The target is a Sua5 YciO YrdC YwlC family protein from Helicobacter, and the sequence shown may be only one of its domains. Some members of this family help make a modified base in transfer RNA.

Target sequence: MAFVYLAQSDTTIGLLSKDSEQLNALKKRPKNKSVLIESADFRTLKSLVRAPNAFKNLIRRSAKTTFIYPNLNAVRVIRGRHGDFLKRFKTLYSTSANLTQCTYDKEIASNLADVIVSDERGLFESSSSKIFKLYKNKKVRIR

The binder is a nanobody, a single antibody domain that reaches its target mainly through three loops, CDR1, CDR2 and CDR3. Residues are numbered sequentially along each chain as shown.

Starting binder sequence: QVQLVESGGGLVQPGRSLRLSCAASGYTLSTAGVAWYRQAPGKQRELVASIYGNDVTFYADSVKGRFTISRDNGKNTVYLQMNSLKPEDTAVYYCNVRTKNYWGQGTQVTVSS

Co-folded model of the target and the binder:
Amino acid sequence: MAFVYLAQSDTTIGLLSKDSEQLNALKKRPKNKSVLIESADFRTLKSLVRAPNAFKNLIRRSAKTTFIYPNLNAVRVIRGRHGDFLKRFKTLYSTSANLTQCTYDKEIASNLADVIVSDERGLFESSSSKIFKLYKNKKVRIR
Amino acid sequence: QVQLVESGGGLVQPGRSLRLSCAASGYTLSTAGVAWYRQAPGKQRELVASIYGNDVTFYADSVKGRFTISRDNGKNTVYLQMNSLKPEDTAVYYCNVRTKNYWGQGTQVTVSS
Repeated sequence: MAFVYLAQSDTTIGLLSKDSEQLNALKKRPKNKSVLIESADFRTLKSLVRAPNAFKNLIRRSAKTTFIYPNLNAVRVIRGRHGDFLKRFKTLYSTSANLTQCTYDKEIASNLADVIVSDERGLFESSSSKIFKLYKNKKVRIR
Repeated sequence: QVQLVESGGGLVQPGRSLRLSCAASGYTLSTAGVAWYRQAPGKQRELVASIYGNDVTFYADSVKGRFTISRDNGKNTVYLQMNSLKPEDTAVYYCNVRTKNYWGQGTQVTVSS
């Protein structure tokens, strides 16, 4: 049983855990539903996926962007202050901090977490990441 | 002022059951994330069971299938039903309001022949 963290990500407020099945259960979704992975750095990313050569520079330059790799892992490499929190974990699974089909509410989100991660920016809903699916030589925008 | 008061501990024989209660005053538990922890002498405190604001529950592997966490919003109380108790369950049991980090003073559970 892992802790669930409420944290201001590089994009928006999220629920994070080492255990993807825990996050899916908490969101009342199927256990095996794919969950976004936040990666602390590119070295960690290389252990999770094989990036297509055509997009290695794009991946390295992109901010606030999630890529779905050929192995179907959805990964965002985290920069900035949230990255400092993330370093001791290397990866955490991440999902939105709202109830399904509801807007973000701070009190409700706090009651879905074990720990609130302090952040000088505050804890608030903001724009979600861009999402691209990557193939060998093709990039498809999902969001 | 927030208070959490655990009750229902005691001395019982292996295989028996106990129900622990965590009653709150000064804070509403109805949508709160609440956990039960336990600490045996000389050991680190360990997480036993959690109930989140949406009533999703999780359990430590050592108690899964034997313990059940639940809440009664009419009594502002969270319970831990402990069945099939083992000597290894002997500990002080604490309730905790997760992100607020409120703690009770604990209730002793002793499982012995």

Every structure and every outcome described here is a model's prediction, and none has been tested in the laboratory.

How does the starting design sit? In the model, CDR2 does most of the work. The binder's Tyr52 packs against the target's Leu26, Leu112, Ala113 and Asp114, and also hydrogen-bonds to Asp114. Asn54 hydrogen-bonds to the backbone of the target's Leu26, while Val56 and Phe58 cover the helix around the target's Ala25. Gly53 pairs backbone to backbone with the target's Asn111, which also receives a backbone hydrogen bond from Thr31 in CDR1. In CDR3, Arg98 forms a salt bridge with the target's Asp114, and Thr99 rests on Ala113, Val115 and Ile116. From the framework, Leu47 touches the target's Met1. This design is the first baseline, and each variant below is compared with the best design so far.

Val56 lies in CDR2, over the target's helix. If you tried leucine in place of Val56 in the binder, what outcome for binding would you anticipate? A decline is predicted, so the baseline stays as it is. Valine packs on the target's Ala25, Leu26 and Lys28; leucine keeps the first two but loses Lys28, and the neighbouring Phe58 loses its contact with Ala25. Both side chains are greasy, so the likelier problem is leucine's slightly larger size.

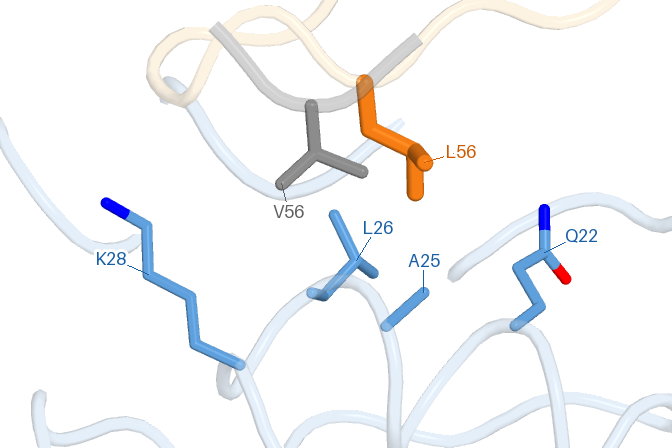
Leucine in place of Val56, with the old side chain in gray, the new one in orange and the target's Gln22, Ala25, Leu26 and Lys28 in blue. The close-ups each come from a single predicted structure, whose polar contacts are dashed; some don't hold up in repeat predictions, and the text doesn't count them.

Now take two mutations together: asparagine in place of Thr31 in CDR1, and valine in place of Tyr59 at the end of CDR2. Does this variant hold on to the target more tightly? Seemingly yes, by the model's reckoning, and it becomes the baseline. Yet the contacts hardly change. Residue 31 still gives its backbone hydrogen bond to the target's Asn111, and residue 59 still only grazes Met1. The contacts don't explain the gain, and nothing here separates the two mutations.

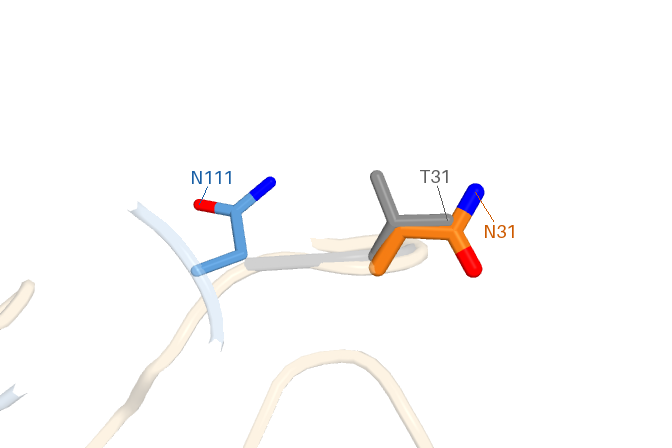
Asparagine in place of Thr31, beside the target's Asn111.

Ser50 sits at the start of CDR2, just brushing the target's Met1. If glycine took its place, would binding to the target suffer? Yes, the prediction is that it would suffer badly, and the baseline stands. The model no longer finds a binding arrangement it trusts. Glycine has no side chain, but the contact given up is so slight that it can't account for a loss this large.

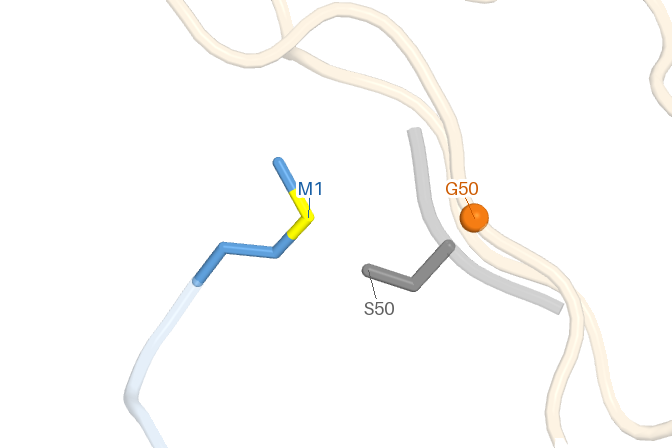
Glycine in place of Ser50, near the target's Met1.

Good or bad for binding: serine in place of Asn31, together with tyrosine in place of Asn54 in CDR2? Neither good nor bad, according to the prediction, and the baseline is kept. Ser31 loses the backbone hydrogen bond to the target's Asn111. Asn54 had hydrogen-bonded to the backbone of Leu26 and packed on Leu112; Tyr54 instead makes a backbone hydrogen bond to Lys28 and packs on Leu99 and Ile108. Phe58 also gains Leu26. It may be that tyrosine's larger surface makes up for what is lost.

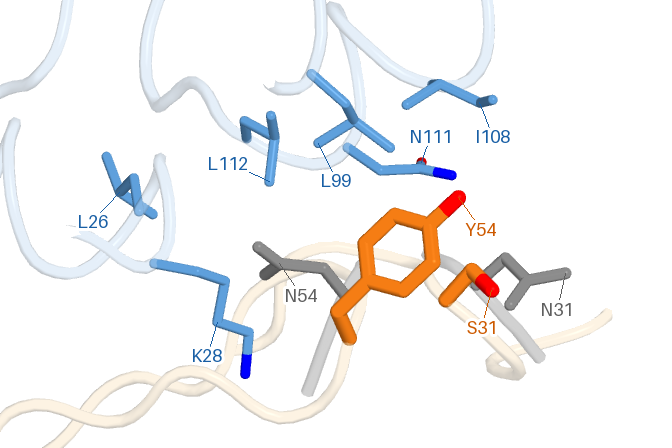
Tyrosine in place of Asn54 and serine in place of Asn31, with the target's Leu26, Lys28, Leu99, Ile108, Asn111 and Leu112.

The same two positions can be changed differently: leucine in place of Asn31 and aspartate in place of Asn54. If you tried this pair in the binder, what outcome for binding would you anticipate? A steep decline is predicted, and the baseline holds. No trustworthy binding arrangement remains, so there are no new contacts to compare. The pair puts a greasy side chain at 31 and a negative charge at 54, where a neutral one had bonded to the backbone of the target's Leu26. Either change might be the cause.

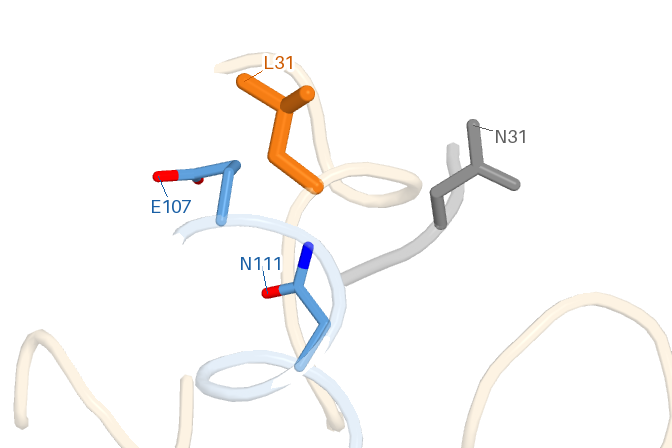
Leucine in place of Asn31, laid onto the earlier design's pose near the target's Glu107 and Asn111.

Arg98, in CDR3, packs on the target's Asp114 and forms a salt bridge with it. Does the variant with aspartate in place of Arg98 hold on to the target more tightly? Seemingly not; its predicted grip loosens drastically, and the baseline remains. The model again loses confidence in how the partners fit. Here the chemistry offers a natural reason: a positive charge facing a negative one becomes two negatives, which repel.

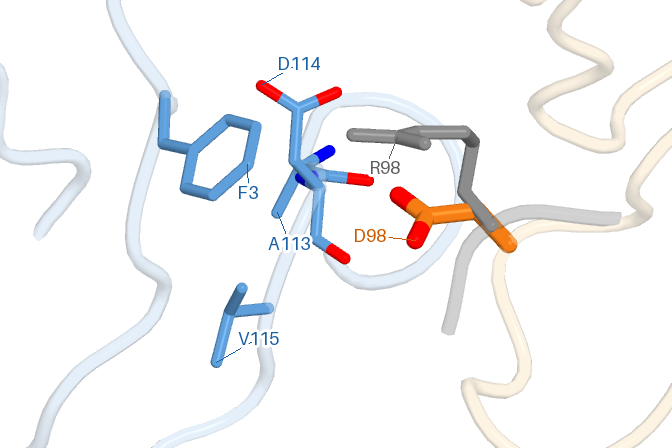
Aspartate in place of Arg98, laid onto the earlier design's pose near the target's Phe3, Ala113, Asp114 and Val115.

If lysine took the place of Arg98 instead, would binding to the target suffer? No, binding is actually predicted to improve, and this variant becomes the baseline. Lysine keeps the positive charge, the packing on the target's Asp114 and the salt bridge with it. That suits the site, but since arginine does the same, these contacts don't show why lysine ranks higher.

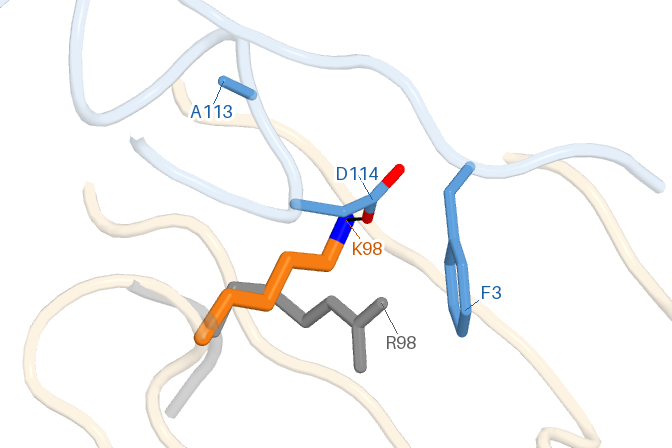
Lysine in place of Arg98, facing the target's Phe3, Ala113 and Asp114.

Good or bad for binding: histidine in place of Ala32 in CDR1, with arginine restored in place of Lys98? Very bad, the model predicts, so the baseline is unchanged. Arg98 makes the same contacts as lysine, and His32 now packs on the target's Asn111, which Ala32 only grazed. Restoring arginine by itself would simply give back the previous baseline, a more modest step down. Histidine's extra bulk therefore probably adds to the harm, despite its new contact.

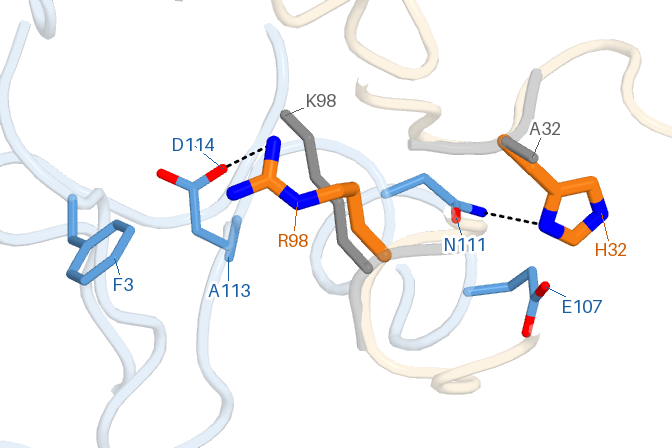
Arginine in place of Lys98 and histidine in place of Ala32, with the target's Phe3, Glu107, Asn111, Ala113 and Asp114.

Back in CDR2, consider arginine in place of Ser50 along with phenylalanine in place of Tyr52. If you tried both in the binder, what outcome for binding would you anticipate? An improvement is predicted, and this variant becomes the baseline. Ser50 barely met the target, whereas Arg50 packs on Met1, hydrogen-bonds to Gln22 and to the backbone of Ala2, and forms a salt bridge with Asp114. Phe52 gives up tyrosine's hydrogen bond to Asp114 but keeps its packing on Val4, Leu26, Leu112, Ala113 and Asp114. Asn54 gains Leu99, while Phe58 loses Met1. Arginine's charge plausibly helps beside Asp114, though the two mutations are not separated.

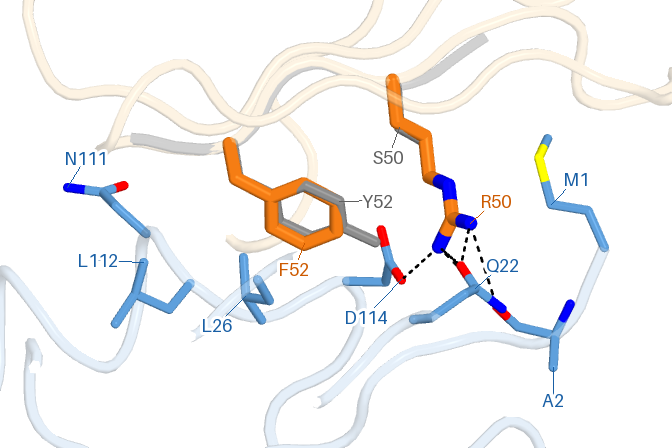
Phenylalanine in place of Tyr52 and arginine in place of Ser50, with the target's Met1, Ala2, Gln22, Leu26, Asn111, Leu112 and Asp114.

Does the variant with leucine in place of Ala32 and glutamine in place of Phe52 hold on to the target more tightly? Seemingly not; its predicted grip weakens greatly, and the baseline stays. Gln52 hydrogen-bonds to the target's Asp114 and to the backbone of Leu112, but no longer packs on Val4 or Ala113. Around it, a backbone hydrogen bond to Asn111 passes from Asn31 to Gly33, and Val56 loses Lys28. A polar side chain may suit this greasy patch less well than an aromatic ring, though the bulkier Leu32 could share the blame.

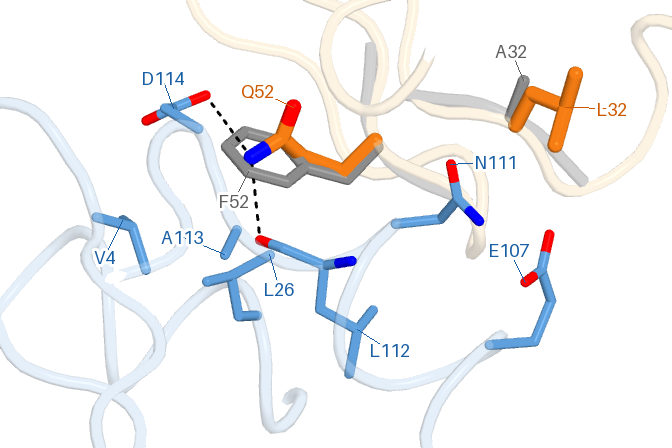
Glutamine in place of Phe52 and leucine in place of Ala32, with the target's Val4, Leu26, Glu107, Asn111, Leu112, Ala113 and Asp114.

Arg50 can be tested by itself. If tyrosine took its place, would binding to the target suffer? Yes, severely, the model expects, and the baseline is retained. Arg50 had linked the target's Met1, Ala2, Gln22 and Asp114; with tyrosine, no reliable binding arrangement emerges. Tyrosine carries no positive charge, so it can't replace the salt bridge with Asp114, a likely part of the loss.

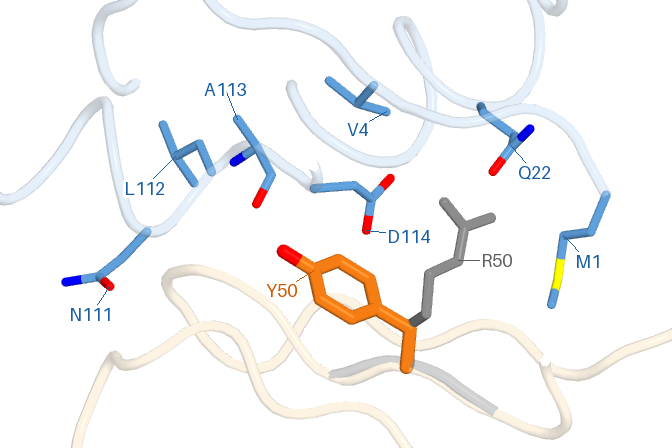
Tyrosine in place of Arg50, laid onto the earlier design's pose near the target's Met1, Val4, Gln22, Asn111, Leu112, Ala113 and Asp114.

Good or bad for binding: leucine in place of Phe52, with asparagine in place of Thr99 in CDR3? Bad, by prediction, and the baseline is not replaced. Leu52 touches only the target's Leu26 and Ala113, well short of phenylalanine's reach. Asn99 gives up Ile116 and merely grazes Ser110. Arg50 also loses its bond to the backbone of Ala2, although the binder's Lys100 gains a salt bridge with Glu107. Leucine's smaller, non-aromatic side chain may cover the patch less fully, but asparagine may contribute too.

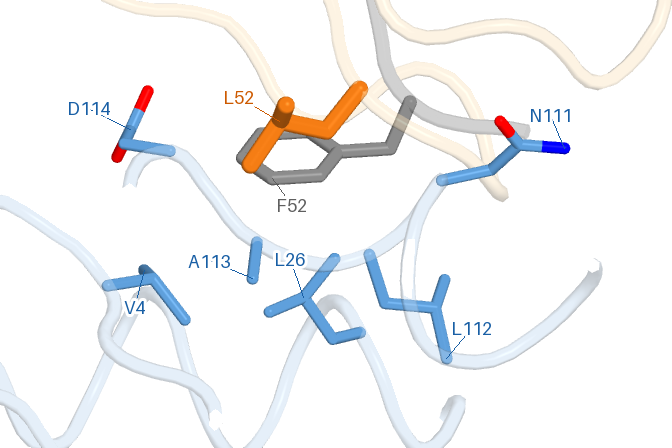
Leucine in place of Phe52, with the target's Val4, Leu26, Asn111, Leu112, Ala113 and Asp114.

Two CDR2 positions change next: threonine in place of Arg50 and tyrosine in place of Val56. If you tried this pair in the binder, what outcome for binding would you anticipate? A large decline is predicted, leaving the baseline in place. Thr50 only skims the target's Met1 and Asp114, with none of arginine's hydrogen bonds or its salt bridge. Tyr56 keeps Ala25 and Leu26 but loses Lys28. New hydrogen bonds from Gly33 to Asn111 and from Thr99 to the backbone of Ser110 don't rescue it. The missing charge at 50 is a plausible cause, with tyrosine's bulk at 56 another.

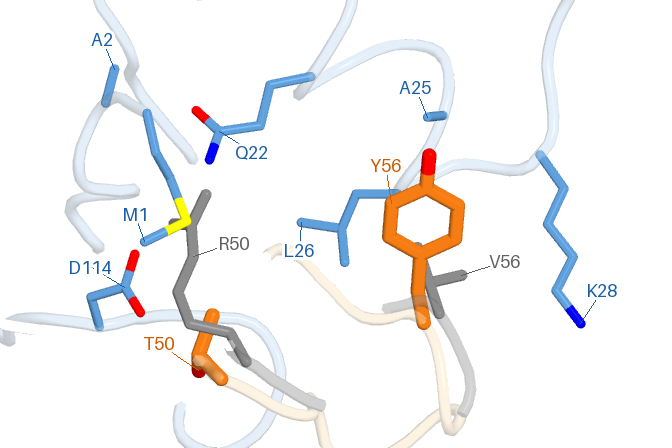
Threonine in place of Arg50 and tyrosine in place of Val56, with the target's Met1, Ala2, Gln22, Ala25, Leu26, Lys28 and Asp114.

Does the variant with methionine in place of Asn54 and tyrosine in place of Thr99 hold on to the target more tightly? Seemingly not; its grip is predicted to loosen heavily, and the baseline is kept. Asn54 had bonded to the backbone of the target's Leu26 and packed on Leu99 and Leu112, while Thr99 had packed on Ile116. The model can't place the variant with confidence. Methionine lacks asparagine's polar amide, and tyrosine is much larger than threonine; either could matter.

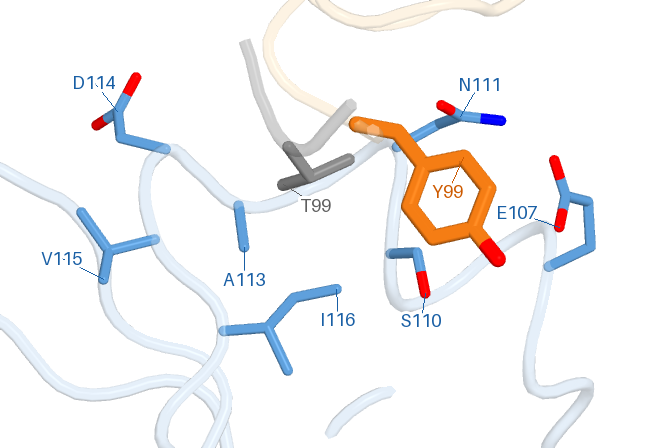
Tyrosine in place of Thr99, laid onto the earlier design's pose near the target's Glu107, Ser110, Asn111, Ala113, Asp114, Val115 and Ile116.

If tyrosine replaced Asn54 and leucine replaced Thr99, would binding to the target suffer? Yes, the computed loss is large, and the baseline stands. Tyr54 makes the contacts seen when it was paired with Ser31: a backbone hydrogen bond to the target's Lys28, and packing on Leu99 and Ile108. Leu99 keeps Ile116 and adds Ser110, yet the binder's Leu47 loses Phe3 and Val56 loses Lys28. Because Tyr54 looked neutral in that earlier pair, the bulkier, greasier Leu99 is a suspect, but the baseline has changed since then, so this stays uncertain.

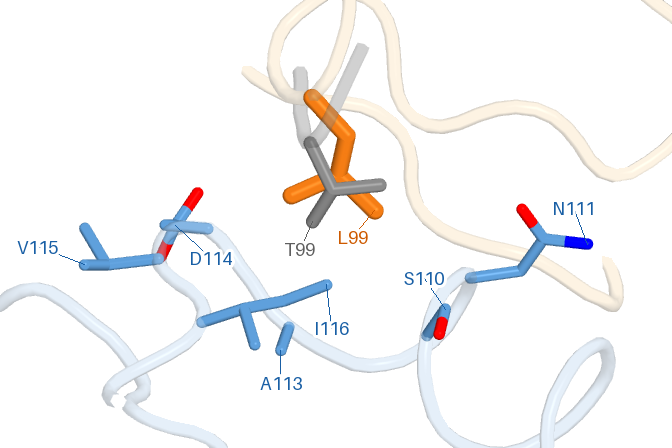
Leucine in place of Thr99, with the target's Ser110, Asn111, Ala113, Asp114, Val115 and Ile116.

The best design overall is therefore the one that brought in Arg50 and Phe52, on top of Asn31, Val59 and Lys98. It is predicted to bind far better than the starting design.

Final binder sequence: QVQLVESGGGLVQPGRSLRLSCAASGYTLSNAGVAWYRQAPGKQRELVARIFGNDVTFVADSVKGRFTISRDNGKNTVYLQMNSLKPEDTAVYYCNVKTKNYWGQGTQVTVSS

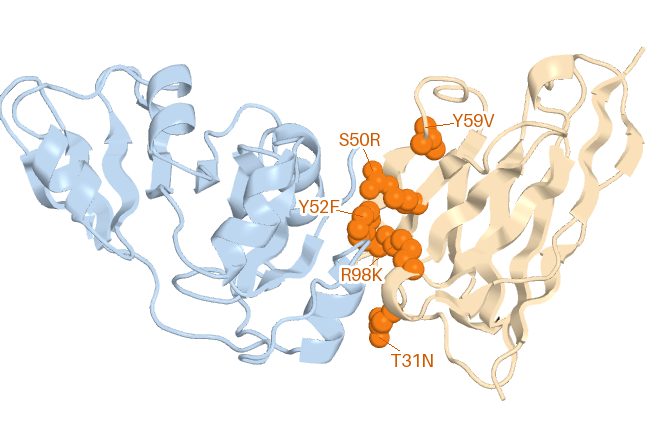
The whole final complex, with the target in pale blue, the binder in pale orange and the side chains that differ from the start as orange spheres.

So what does this target want from a binder? The predictions favor positive charge around the target's Asp114. At position 98, lysine ranks above arginine, and aspartate fails badly. At position 50, arginine reaches Asp114, Gln22 and the target's first residues; glycine and tyrosine each do great harm alone, and threonine does so in a pair.

Position 52 appears to want an aromatic ring over Val4, Leu26, Leu112 and Ala113. Tyrosine and phenylalanine both serve, while glutamine and leucine appear only in pairs that lose ground. At position 56, a compact, greasy valine is favored: leucine alone is worse, and tyrosine falls in a pair.

Other lessons are less certain, because the mutations came together. Asparagine looks the safest choice at 54, where aspartate and methionine appear in failing pairs and tyrosine gives mixed results. Threonine looks best at 99, and small alanine at 32, since every replacement tried at either came in a losing pair. At 31, asparagine or threonine can supply the backbone hydrogen bond to Asn111, though the pair with serine scarcely changes the prediction. Leu47, Gly53 and Phe58 also touch the target but were never varied, so their best side chains remain an open question.

Above all, the predictions advise against negative charge facing Asp114, and against counting contacts alone: several variants gain new ones and are still expected to bind worse.